The target is a small DUF2795 domain-containing protein from the Terrabacteria group of bacteria. The site is a loop and the helices on either side of it, with a second loop close by, and the binder is an antibody Fv.

Target: MIMKQMWDKETQTHLREHMRWPATGKAILEACNLMAHVPEADRTRAKQKLNPTKTYRSVDDAMADLNR

Starting heavy and light chains: VH: QVQLVQSGAEVKKPGASVKVSCKASGYTSTSQDISWVRQAPGQGIEWMGWINLYVGFRNYAQKVQGRVTMTTDRSTSTAYMDLRSLRSDDTAVYYCARIKPYRDSSGDQDYYMDVWGQGTTVTVSS VL: DVVMTQSPLSLPVTLGQPASISCRSSQSLLLDNGITYLNWFQQRPGQSPRRLIYKASNRDSGVPDRFSGSGSGTDFTLKISRVEAEDVGFYYCMQSSNGTDTFGGGTKVEIK

Modelled complex:
């Protein structure tokens, strides 16, 4: 079974360029909800994997939790 | 030069809503955030939230979560802060401030918050 | 949420003398990358706030050398080496280490 790596490059670029870092998991999850191209399955997985009260330093920091 | 021009003073009754605008002019970018704060008479500064001016990513302070909505209109470079269910203790001067990311000489991310709007006085009284 | 506690709340000073303002956070502001997003702002009477110090110890552009910031972890200090008349006003610390901006309660600096 192969797990898809999240997020795609477009989403990573949007988050890197437009999110204020460091950011809480809650802020990241809400930002993903504003991006219409993000699949619903990806939103669900992010909600399950990210801690909404944890502070993430960068997109890469958040992706480490997403892809565990 | 970047300037932030806010909408004019408002007088509201308890239970009403207020929407304050903050128009950015001069140099703007897709990385620019608008932070909203308020200052009640004789009190300190309270942060309310920030919103990215271009794509609308946002985060609200816990104290106002559920009563505040921040939006943007990127065609006019304007941010809006809508505060609902007003109470007398929402009486304050509301400020917008630009937050601009940059990389310092070490390559580390930092944020520049030195441009502030003129303030919008909101008075909530019966 | 992170709570920022400033002291003193009121600081009467004599012109030409040093002044010192303390700020304490309820949790460490040091991030894994070694950065601490601790800012100091000055608000002169009737004006919008102006940033003086960022990342705990870096002076912002155009800020006089008499202002300096120090500290780490949970304890931070803003110092004015020689207070001038134009330094009257309110001073605030603010943390930005978790995607929120939390201000201290403020310190009023005034001339005796």
């Amino acid at each position: 079974m192969i797990m898809k790596q999240m997020w795609d490059k477009e989403t990573q670029t949007h988050l890197r360029e437009h999110m204020r870092w460091p950011a809480t998991g809650k802020a990241i999850l809400e930002a993903c909800n504003l991006m219409a191209h993000v699949p619903e399955a990806d939103r669900t997985r992010a909600k399950q994997k990210l801690n909404p009260t944890k502070t993430y330093r960068s997109v890469d920091d958040a992706m480490a939790d997403l892809n565990r | 030069q970047v300037q932030l021009v806010q909408s004019g003073a408002e007088v509201k009754k308890p239970g009403a809503s207020v929407k304050v605008s903050c128009k950015a002019s001069g140099y703007t970018s897709t990385s620019q955030d608008i932070s909203w704060v308020r200052q009640a008479p004789g009190q300190g500064i309270e942060w309310m939230g920030w919103i990215n001016l271009y794509v609308g990513f946002r985060n609200y302070a816990q104290k106002v979560q559920g009563r505040v909505t921040m939006t943007t209109d990127r065609s006019t470079s304007t941010a809006y802060m809508d505060l609902r269910s007003l109470r007398s203790d929402d009486t304050a001067v509301y400020y917008c401030a630009r937050i601009k990311p940059y990389r310092d000489s070490s390559g580390d991310q930092d944020y520049y918050m030195d441009v502030w709007g003129q303030g919008t006085t909101v008075t909530v009284s019966s | 949420d992170v709570v920022m506690t400033q002291s003193p709340l009121s600081l009467p000073v004599t012109l030409g003398q040093p002044a010192s303002i303390s700020c304490r956070s309820s949790q460490s502001l040091l991030l894994d990358n070694g950065i601490t997003y601790l800012n100091w702002f000055q608000q002169r009477p009737g004006q919008s706030p102006r940033r003086l110090i960022y990342k705990a110890s870096n002076r912002d552009s155009g800020v006089p050398d008499r202002f300096s910031g120090s500290g780490s972890g949970t304890d931070f200090t803003l110092k004015i080496s020689r207070v001038e008349a134009e330094d009257v006003g309110f001073y605030y610390c603010m943390q930005s280490s978790n995607g929120t901006d939390t201000f201290g309660g403020g310190t009023k600096v005034e001339i005796k």

Numbering runs sequentially along each chain rather than following an antibody scheme. Nothing here is measured: the structures and outcomes all come from computer prediction.

At the outset, heavy CDR-H2 covers the target's His18, Met19 and neighbouring helical residues. The target's Arg20 sits among side chains from both antibody chains, while the light chain reaches its Pro22 and Arg57. This design is the current lead until a mutant improves on it.

Heavy p.Gly56Leu and p.Tyr111Trp, together with light p.Ser96Arg, weaken predicted binding. In the lead, heavy Gly56 grazes the target's Leu34, heavy Tyr111 lies against Arg20 and Trp21 and hydrogen-bonds to the Trp21 backbone, and light Ser96 hydrogen-bonds to Arg20. The mutant cannot be placed reliably. Putting an arginine beside Arg20 may cause repulsion, though added bulk at the other positions could also matter. None of the changes is kept.

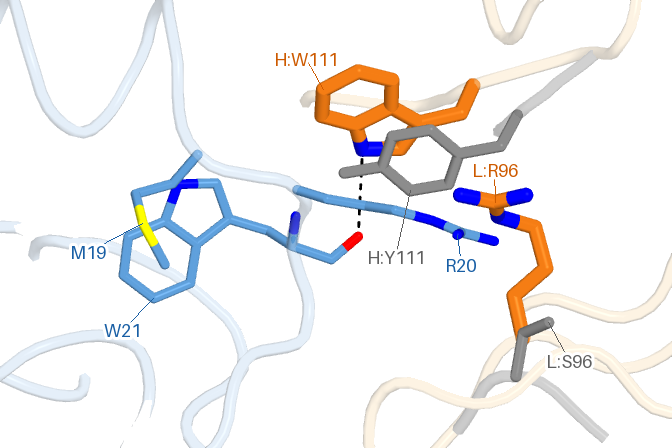
Heavy p.Tyr111Trp and light p.Ser96Arg near the target's Met19, Arg20 and Trp21, with old side chains in gray, new ones in orange and target residues in blue. Throughout, dashed lines are the polar contacts of just the one model drawn; the text counts only contacts that most of the models share.

Set against the current lead, light p.Asp32Phe has inferior predicted binding. This CDR-L1 aspartate rests against the target's Arg57, and with phenylalanine the model finds no dependable arrangement. A negative charge probably suits that arginine better than a large neutral ring.

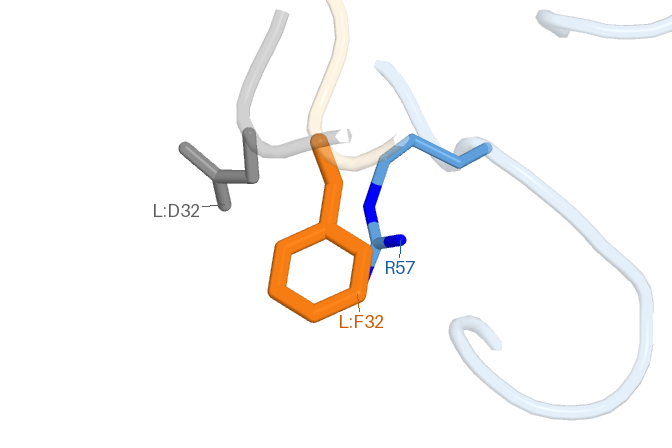
Light p.Asp32Phe overlaid on the earlier pose, beside the target's Arg57.

With heavy p.Ser31Asn and light p.Tyr37Asn, the antibody is predicted to bind more tightly. Heavy Ser31 in CDR-H1 only skims the target's Glu17 and His18, whereas the longer asparagine hydrogen-bonds to the Glu17 backbone. There are costs: light position 37 lets go of Pro22, heavy Tyr111 loses its contacts with Trp21, and heavy Gln65 loses a hydrogen bond to Lys26. The new bond may outweigh these, but neither change is tested alone. This mutant becomes the lead.

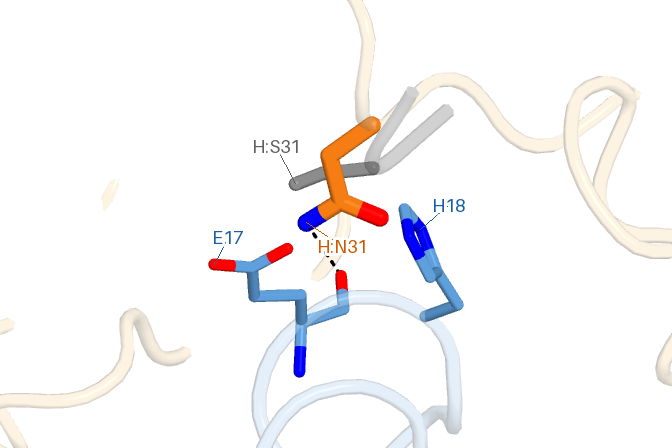
Heavy p.Ser31Asn beside the target's Glu17 and His18.

Heavy p.Gly56Ser in CDR-H2 and p.Tyr102Lys in CDR-H3 lower predicted affinity. Serine brushes the target's Leu34 much as glycine does, and position 102 has no lasting contact either way. Next door, however, heavy Phe57 loses the contact with Leu34 that it has in the lead. Replacing glycine might subtly reshape the loop, but the contacts offer no firm explanation.

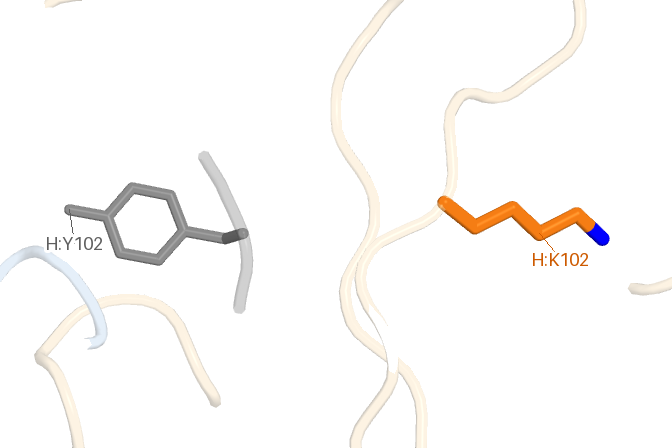
Heavy p.Tyr102Lys, with the previous binder overlaid on the new pose and no target residue near enough to draw.

The mutant combining heavy p.Phe57Leu with light p.Asn98Trp and p.Asp101Gly proves far inferior in modelled binding. In the lead, heavy Phe57 nestles among the target's His14, Leu15, His18, Met19, Ala31, Leu34 and Met35. Light Asp101 forms a salt bridge with Arg20, and light Asn98 just reaches Pro22. No trustworthy complex emerges. Shrinking the ring and deleting the charge are both plausible causes, and the bulky tryptophan may add to them.

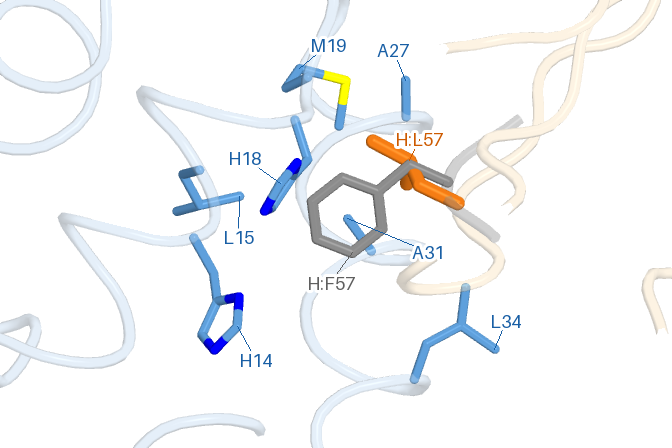
Heavy p.Phe57Leu overlaid on the earlier pose, among the target's His14, Leu15, His18, Met19, Ala27, Ala31 and Leu34.

Given heavy p.Phe57Tyr and light p.Ser96Gly, the antibody is expected to bind much more loosely, and its position becomes uncertain. Tyrosine keeps the ring but brings a hydroxyl to a largely nonpolar pocket. Glycine removes a side chain that by now only grazes the target's Arg20. This mutant alone cannot separate the two effects.

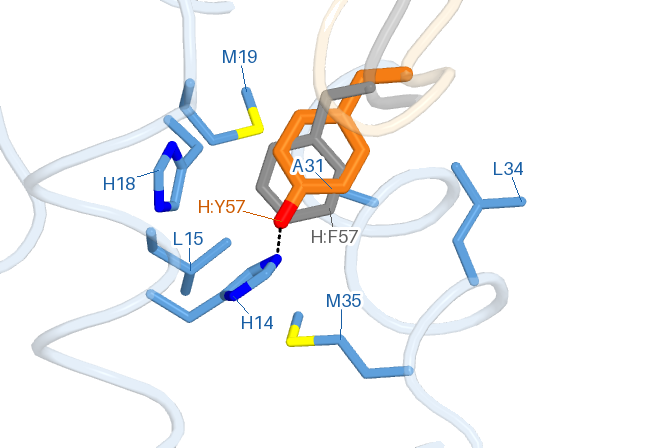
Heavy p.Phe57Tyr with the target's His14, Leu15, His18, Met19, Ala31, Leu34 and Met35.

Heavy p.Trp50Asp in CDR-H2 and light p.Ser96Glu in CDR-L3 sharply weaken predicted binding. Acids near the target's Arg20 might look attractive, but heavy Trp50 offers a broad surface to both Met19 and Arg20 that aspartate cannot supply. Glutamate, replacing a marginal serine contact, may also crowd negative charge near light Asp101. Both readings are inferences, since the model cannot settle on a complex.

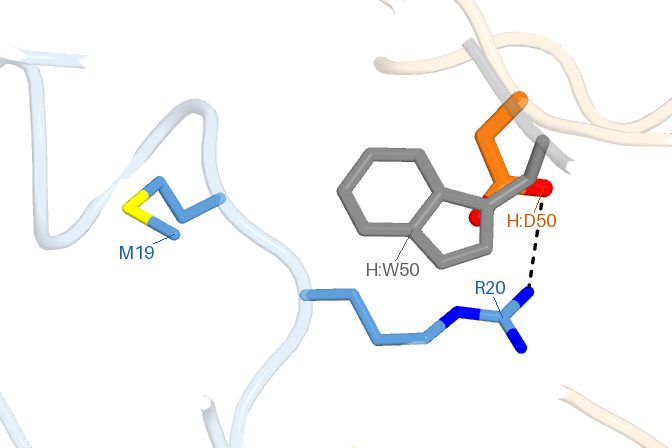
Heavy p.Trp50Asp next to the target's Met19 and Arg20.

Compared with the current lead, the mutant carrying heavy p.Asn31Phe, p.Trp50Asp and p.Tyr102Leu is predicted to be far inferior. Phenylalanine cannot make the side-chain hydrogen bond that asparagine offers the target's Glu17 backbone, and the tryptophan against Met19 and Arg20 is gone again. Tyr102 has no stable contact to lose. The placement is unreliable, and suspicion falls on the shared p.Trp50Asp, although it is never isolated.

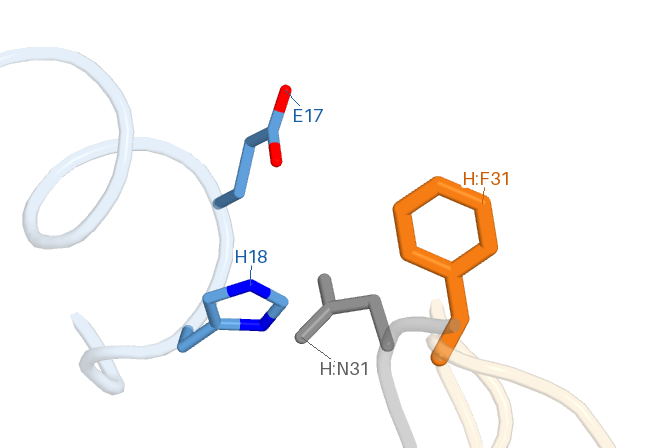
Heavy p.Asn31Phe overlaid on the earlier pose, near the target's Glu17 and His18.

With light p.Ser97Leu, the modelled grip on the target is looser. This CDR-L3 serine only skims the target's Pro22, so a hydrophobic replacement could in principle add contact. Instead, the model loses confidence in the complex. There may be too little room for leucine, though the contacts do not show why.

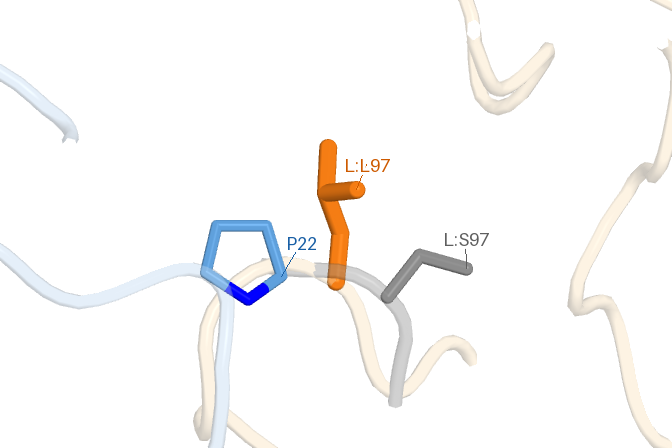
Light p.Ser97Leu overlaid on the earlier pose, beside the target's Pro22.

Heavy p.Phe57Thr in CDR-H2 and light p.Leu31Arg in CDR-L1 reduce predicted affinity. Threonine retains only the target's Ala31 and Leu34 from the pocket that phenylalanine fills. Light Leu31 rests on Pro22, whereas arginine merely brushes it and Trp21. The antibody shifts, and heavy Trp50 loses Met19. Heavy Asn31 settles against Glu17, heavy Val55 reaches Met35, and heavy Tyr111 regains its bond to the Trp21 backbone, but these gains apparently cannot replace the lost nonpolar contact.

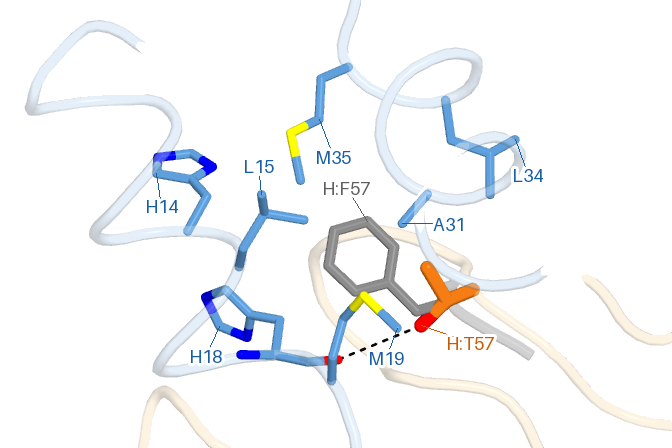
Heavy p.Phe57Thr among the target's His14, Leu15, His18, Met19, Ala31, Leu34 and Met35.

Measured only by prediction against the current lead, heavy p.Ile99Leu is superior. In the lead, this CDR-H3 isoleucine makes only glancing contact with the target's Arg20, while leucine lies properly against it. The two are the same size, so branching farther from the backbone probably gives the better fit. Light Thr100 also gains a backbone hydrogen bond to Arg20, and heavy Gln65 meets Lys26. The leucine is carried forward.

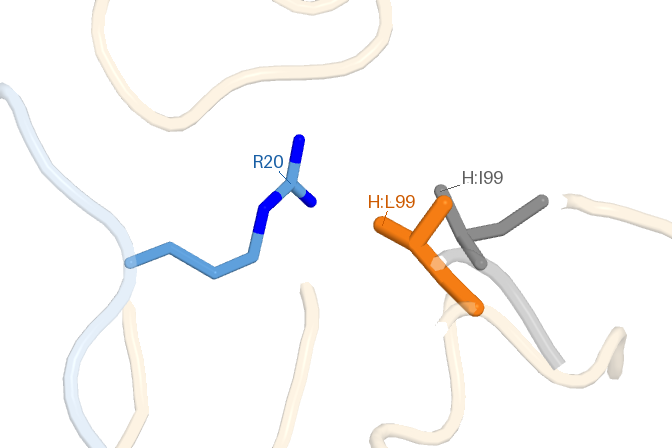
Heavy p.Ile99Leu beside the target's Arg20.

With heavy p.Asp33Ser and p.Val55Met plus light p.Ser96Thr, the antibody is expected to bind more tightly. Heavy Val55 touches only the target's His18, but the longer, flexible methionine also reaches His14 and Met35, and nearby heavy Asn52 now leans on His18. Heavy position 33 gives up its contact with Arg20, heavy Gln65 leaves Lys26, and light Thr96 grazes Arg20 as serine does. Methionine's wider reach is the likeliest benefit, though it is not isolated. All three changes join the lead.

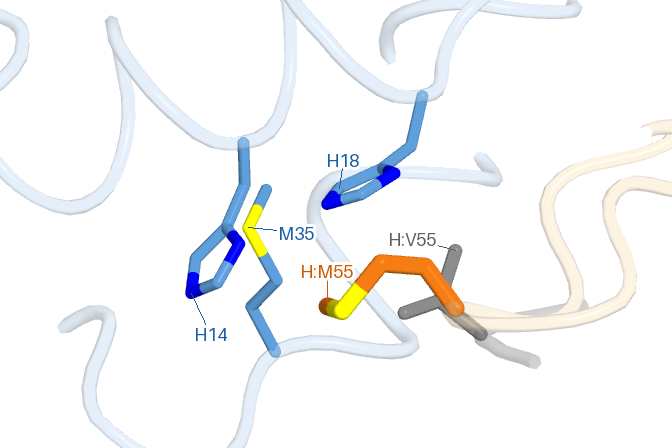
Heavy p.Val55Met with the target's His14, His18 and Met35.

Heavy p.Asn52Gly and p.Gly56Phe, both in CDR-H2, greatly weaken predicted binding and leave no convincing complex. In the lead, Asn52 rests against the target's His18 and hydrogen-bonds to its backbone, which glycine has no side chain to do. Phenylalanine at 56, at the edge of Leu34, may crowd the site or distort the loop. Every mutant replacing Gly56 so far has done worse, though always alongside other changes.

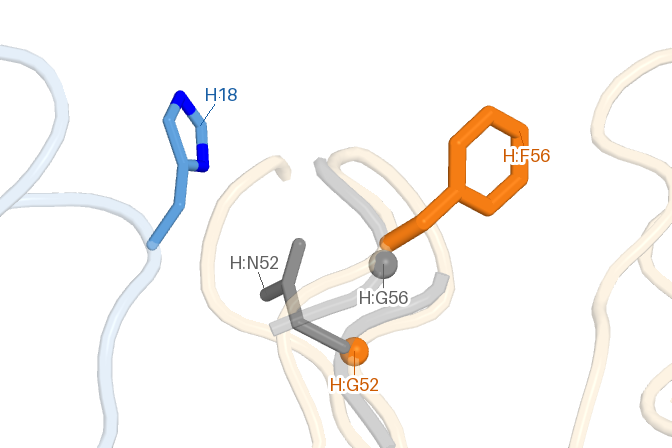
Heavy p.Asn52Gly and p.Gly56Phe near the target's His18.

The mutant pairing heavy p.Phe57Ile with light p.Asp32Phe comes out far inferior in computed binding, with no reliable placement. Light Asp32 forms a salt bridge with the target's Arg57 in the current lead, and its replacement has already proved unfavorable alone. Isoleucine at heavy 57 remains hydrophobic, but probably cannot span the pocket from His14 to Met35 as the flat ring does.

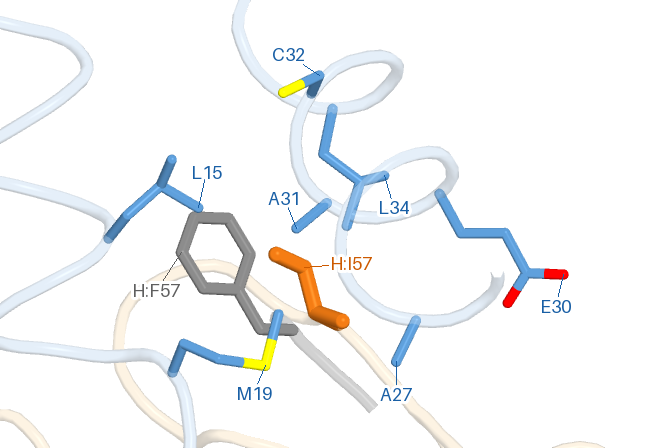
Heavy p.Phe57Ile overlaid on the earlier pose, near the target's Leu15, Met19, Ala27, Glu30, Ala31, Cys32 and Leu34.

With heavy p.Phe57Tyr alone, the antibody is predicted to bind far more loosely. A single added hydroxyl is enough to leave the model unsure where it sits. The pocket lined by the target's Leu15, Met19, Ala31, Leu34 and Met35 probably lacks either room or a hydrogen-bond partner for that group. This change could by itself account for the earlier result with light p.Ser96Gly.

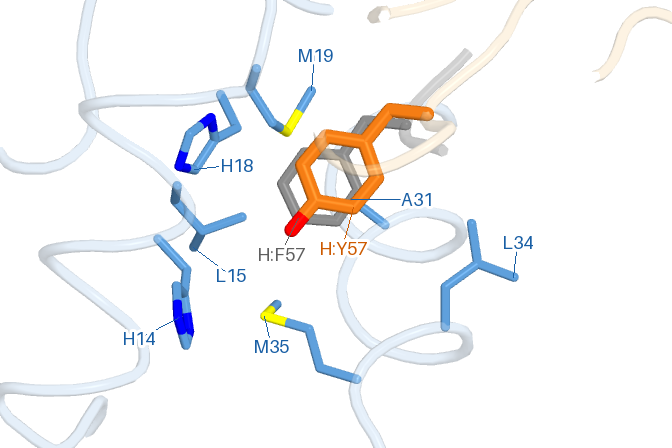
Heavy p.Phe57Tyr amid the target's His14, Leu15, His18, Met19, Ala31, Leu34 and Met35.

Heavy p.Tyr112Lys in CDR-H3 and light p.Asn37Tyr in CDR-L1 strengthen predicted binding. The light change restores the original tyrosine and its contact with the target's Pro22, which asparagine lacks. Aromatic rings often pair well with proline. Light Asn33 also gains contact with Arg57, while light Thr100 loses its bond to Arg20. Heavy position 112 makes no lasting contact either way, so the restored ring is the more visible explanation, though an indirect effect of lysine is possible. Both changes are kept.

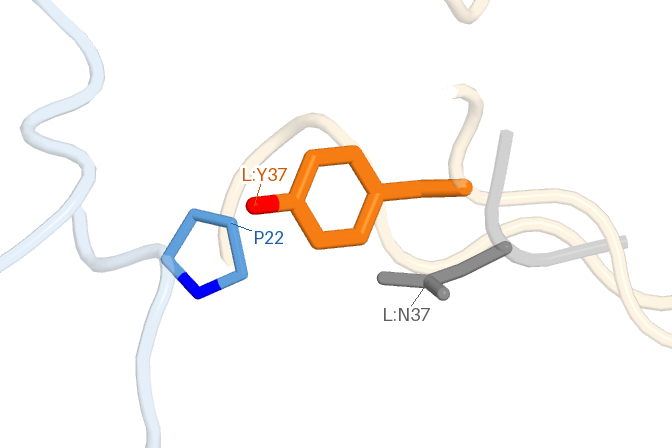
Light p.Asn37Tyr beside the target's Pro22.

Against the current lead, the mutant with heavy p.Met55His and p.Arg58Met has far inferior predicted binding. Met55 stretches across the target's His14, His18 and Met35, while Arg58 only skirts Ala27 and Leu34. The model cannot place the mutant with confidence. A rigid, polar histidine may follow that surface less well than methionine, but losing the arginine could also contribute.

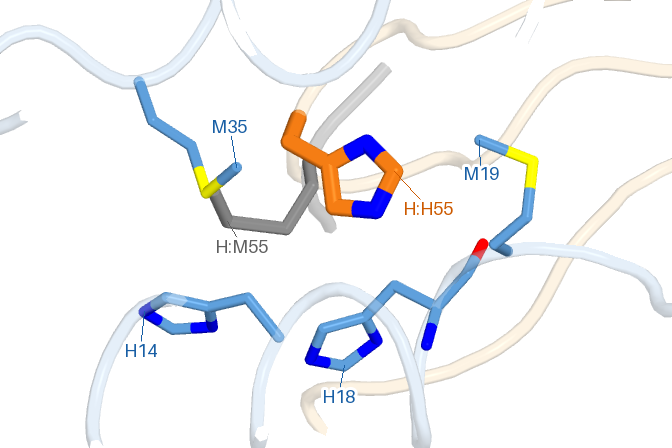
Heavy p.Met55His overlaid on the earlier pose, near the target's His14, His18, Met19 and Met35.

The best design overall therefore carries heavy p.Ser31Asn, p.Asp33Ser, p.Val55Met, p.Ile99Leu and p.Tyr112Lys with light p.Ser96Thr, and has its original light Tyr37 back. Its predicted binding is far better than the starting design's, and its interface is modelled with confidence.

Final heavy and light chains: VH: QVQLVQSGAEVKKPGASVKVSCKASGYTSTNQSISWVRQAPGQGIEWMGWINLYMGFRNYAQKVQGRVTMTTDRSTSTAYMDLRSLRSDDTAVYYCARLKPYRDSSGDQDYKMDVWGQGTTVTVSS VL: DVVMTQSPLSLPVTLGQPASISCRSSQSLLLDNGITYLNWFQQRPGQSPRRLIYKASNRDSGVPDRFSGSGSGTDFTLKISRVEAEDVGFYYCMQTSNGTDTFGGGTKVEIK

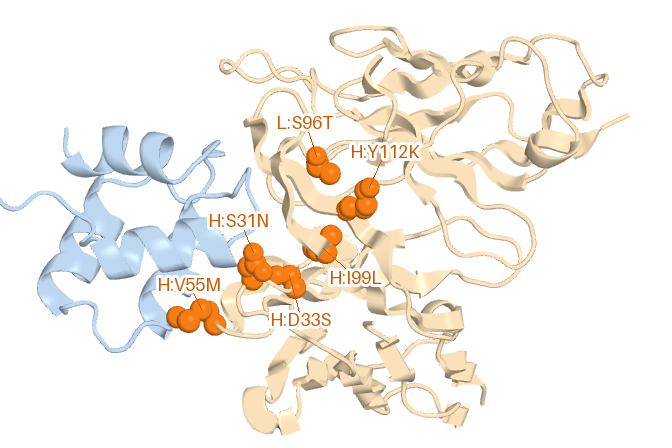
The whole final complex, with the target in pale blue, the binder in pale orange and side chains that differ from the start as orange spheres.

For this target, the predictions favor phenylalanine at heavy 57, filling the largely nonpolar pocket between the helices, with a flexible methionine at heavy 55 covering the target's His14, His18 and Met35. Around the target's Arg20, they favor heavy Trp50, Leu99 and Tyr111 for surface contact and light Asp101 for charge. Hydrogen bonds from heavy Thr30, Asn52 and Tyr111 hold the target's backbone at His18, Met19 and Trp21, while heavy Asn31 meets Glu17. On the light side, Leu31 and Tyr37 give the target's Pro22 nonpolar partners, and Asp32 pairs with its Arg57.

The clearest things to avoid, each unfavorable alone in the predictions, are tyrosine at heavy 57, phenylalanine at light 32 and leucine at light 97. Combined changes also caution against smaller residues at heavy 57, an acid in place of heavy Trp50, replacing heavy Gly56 or Met55, and charged residues at light 96.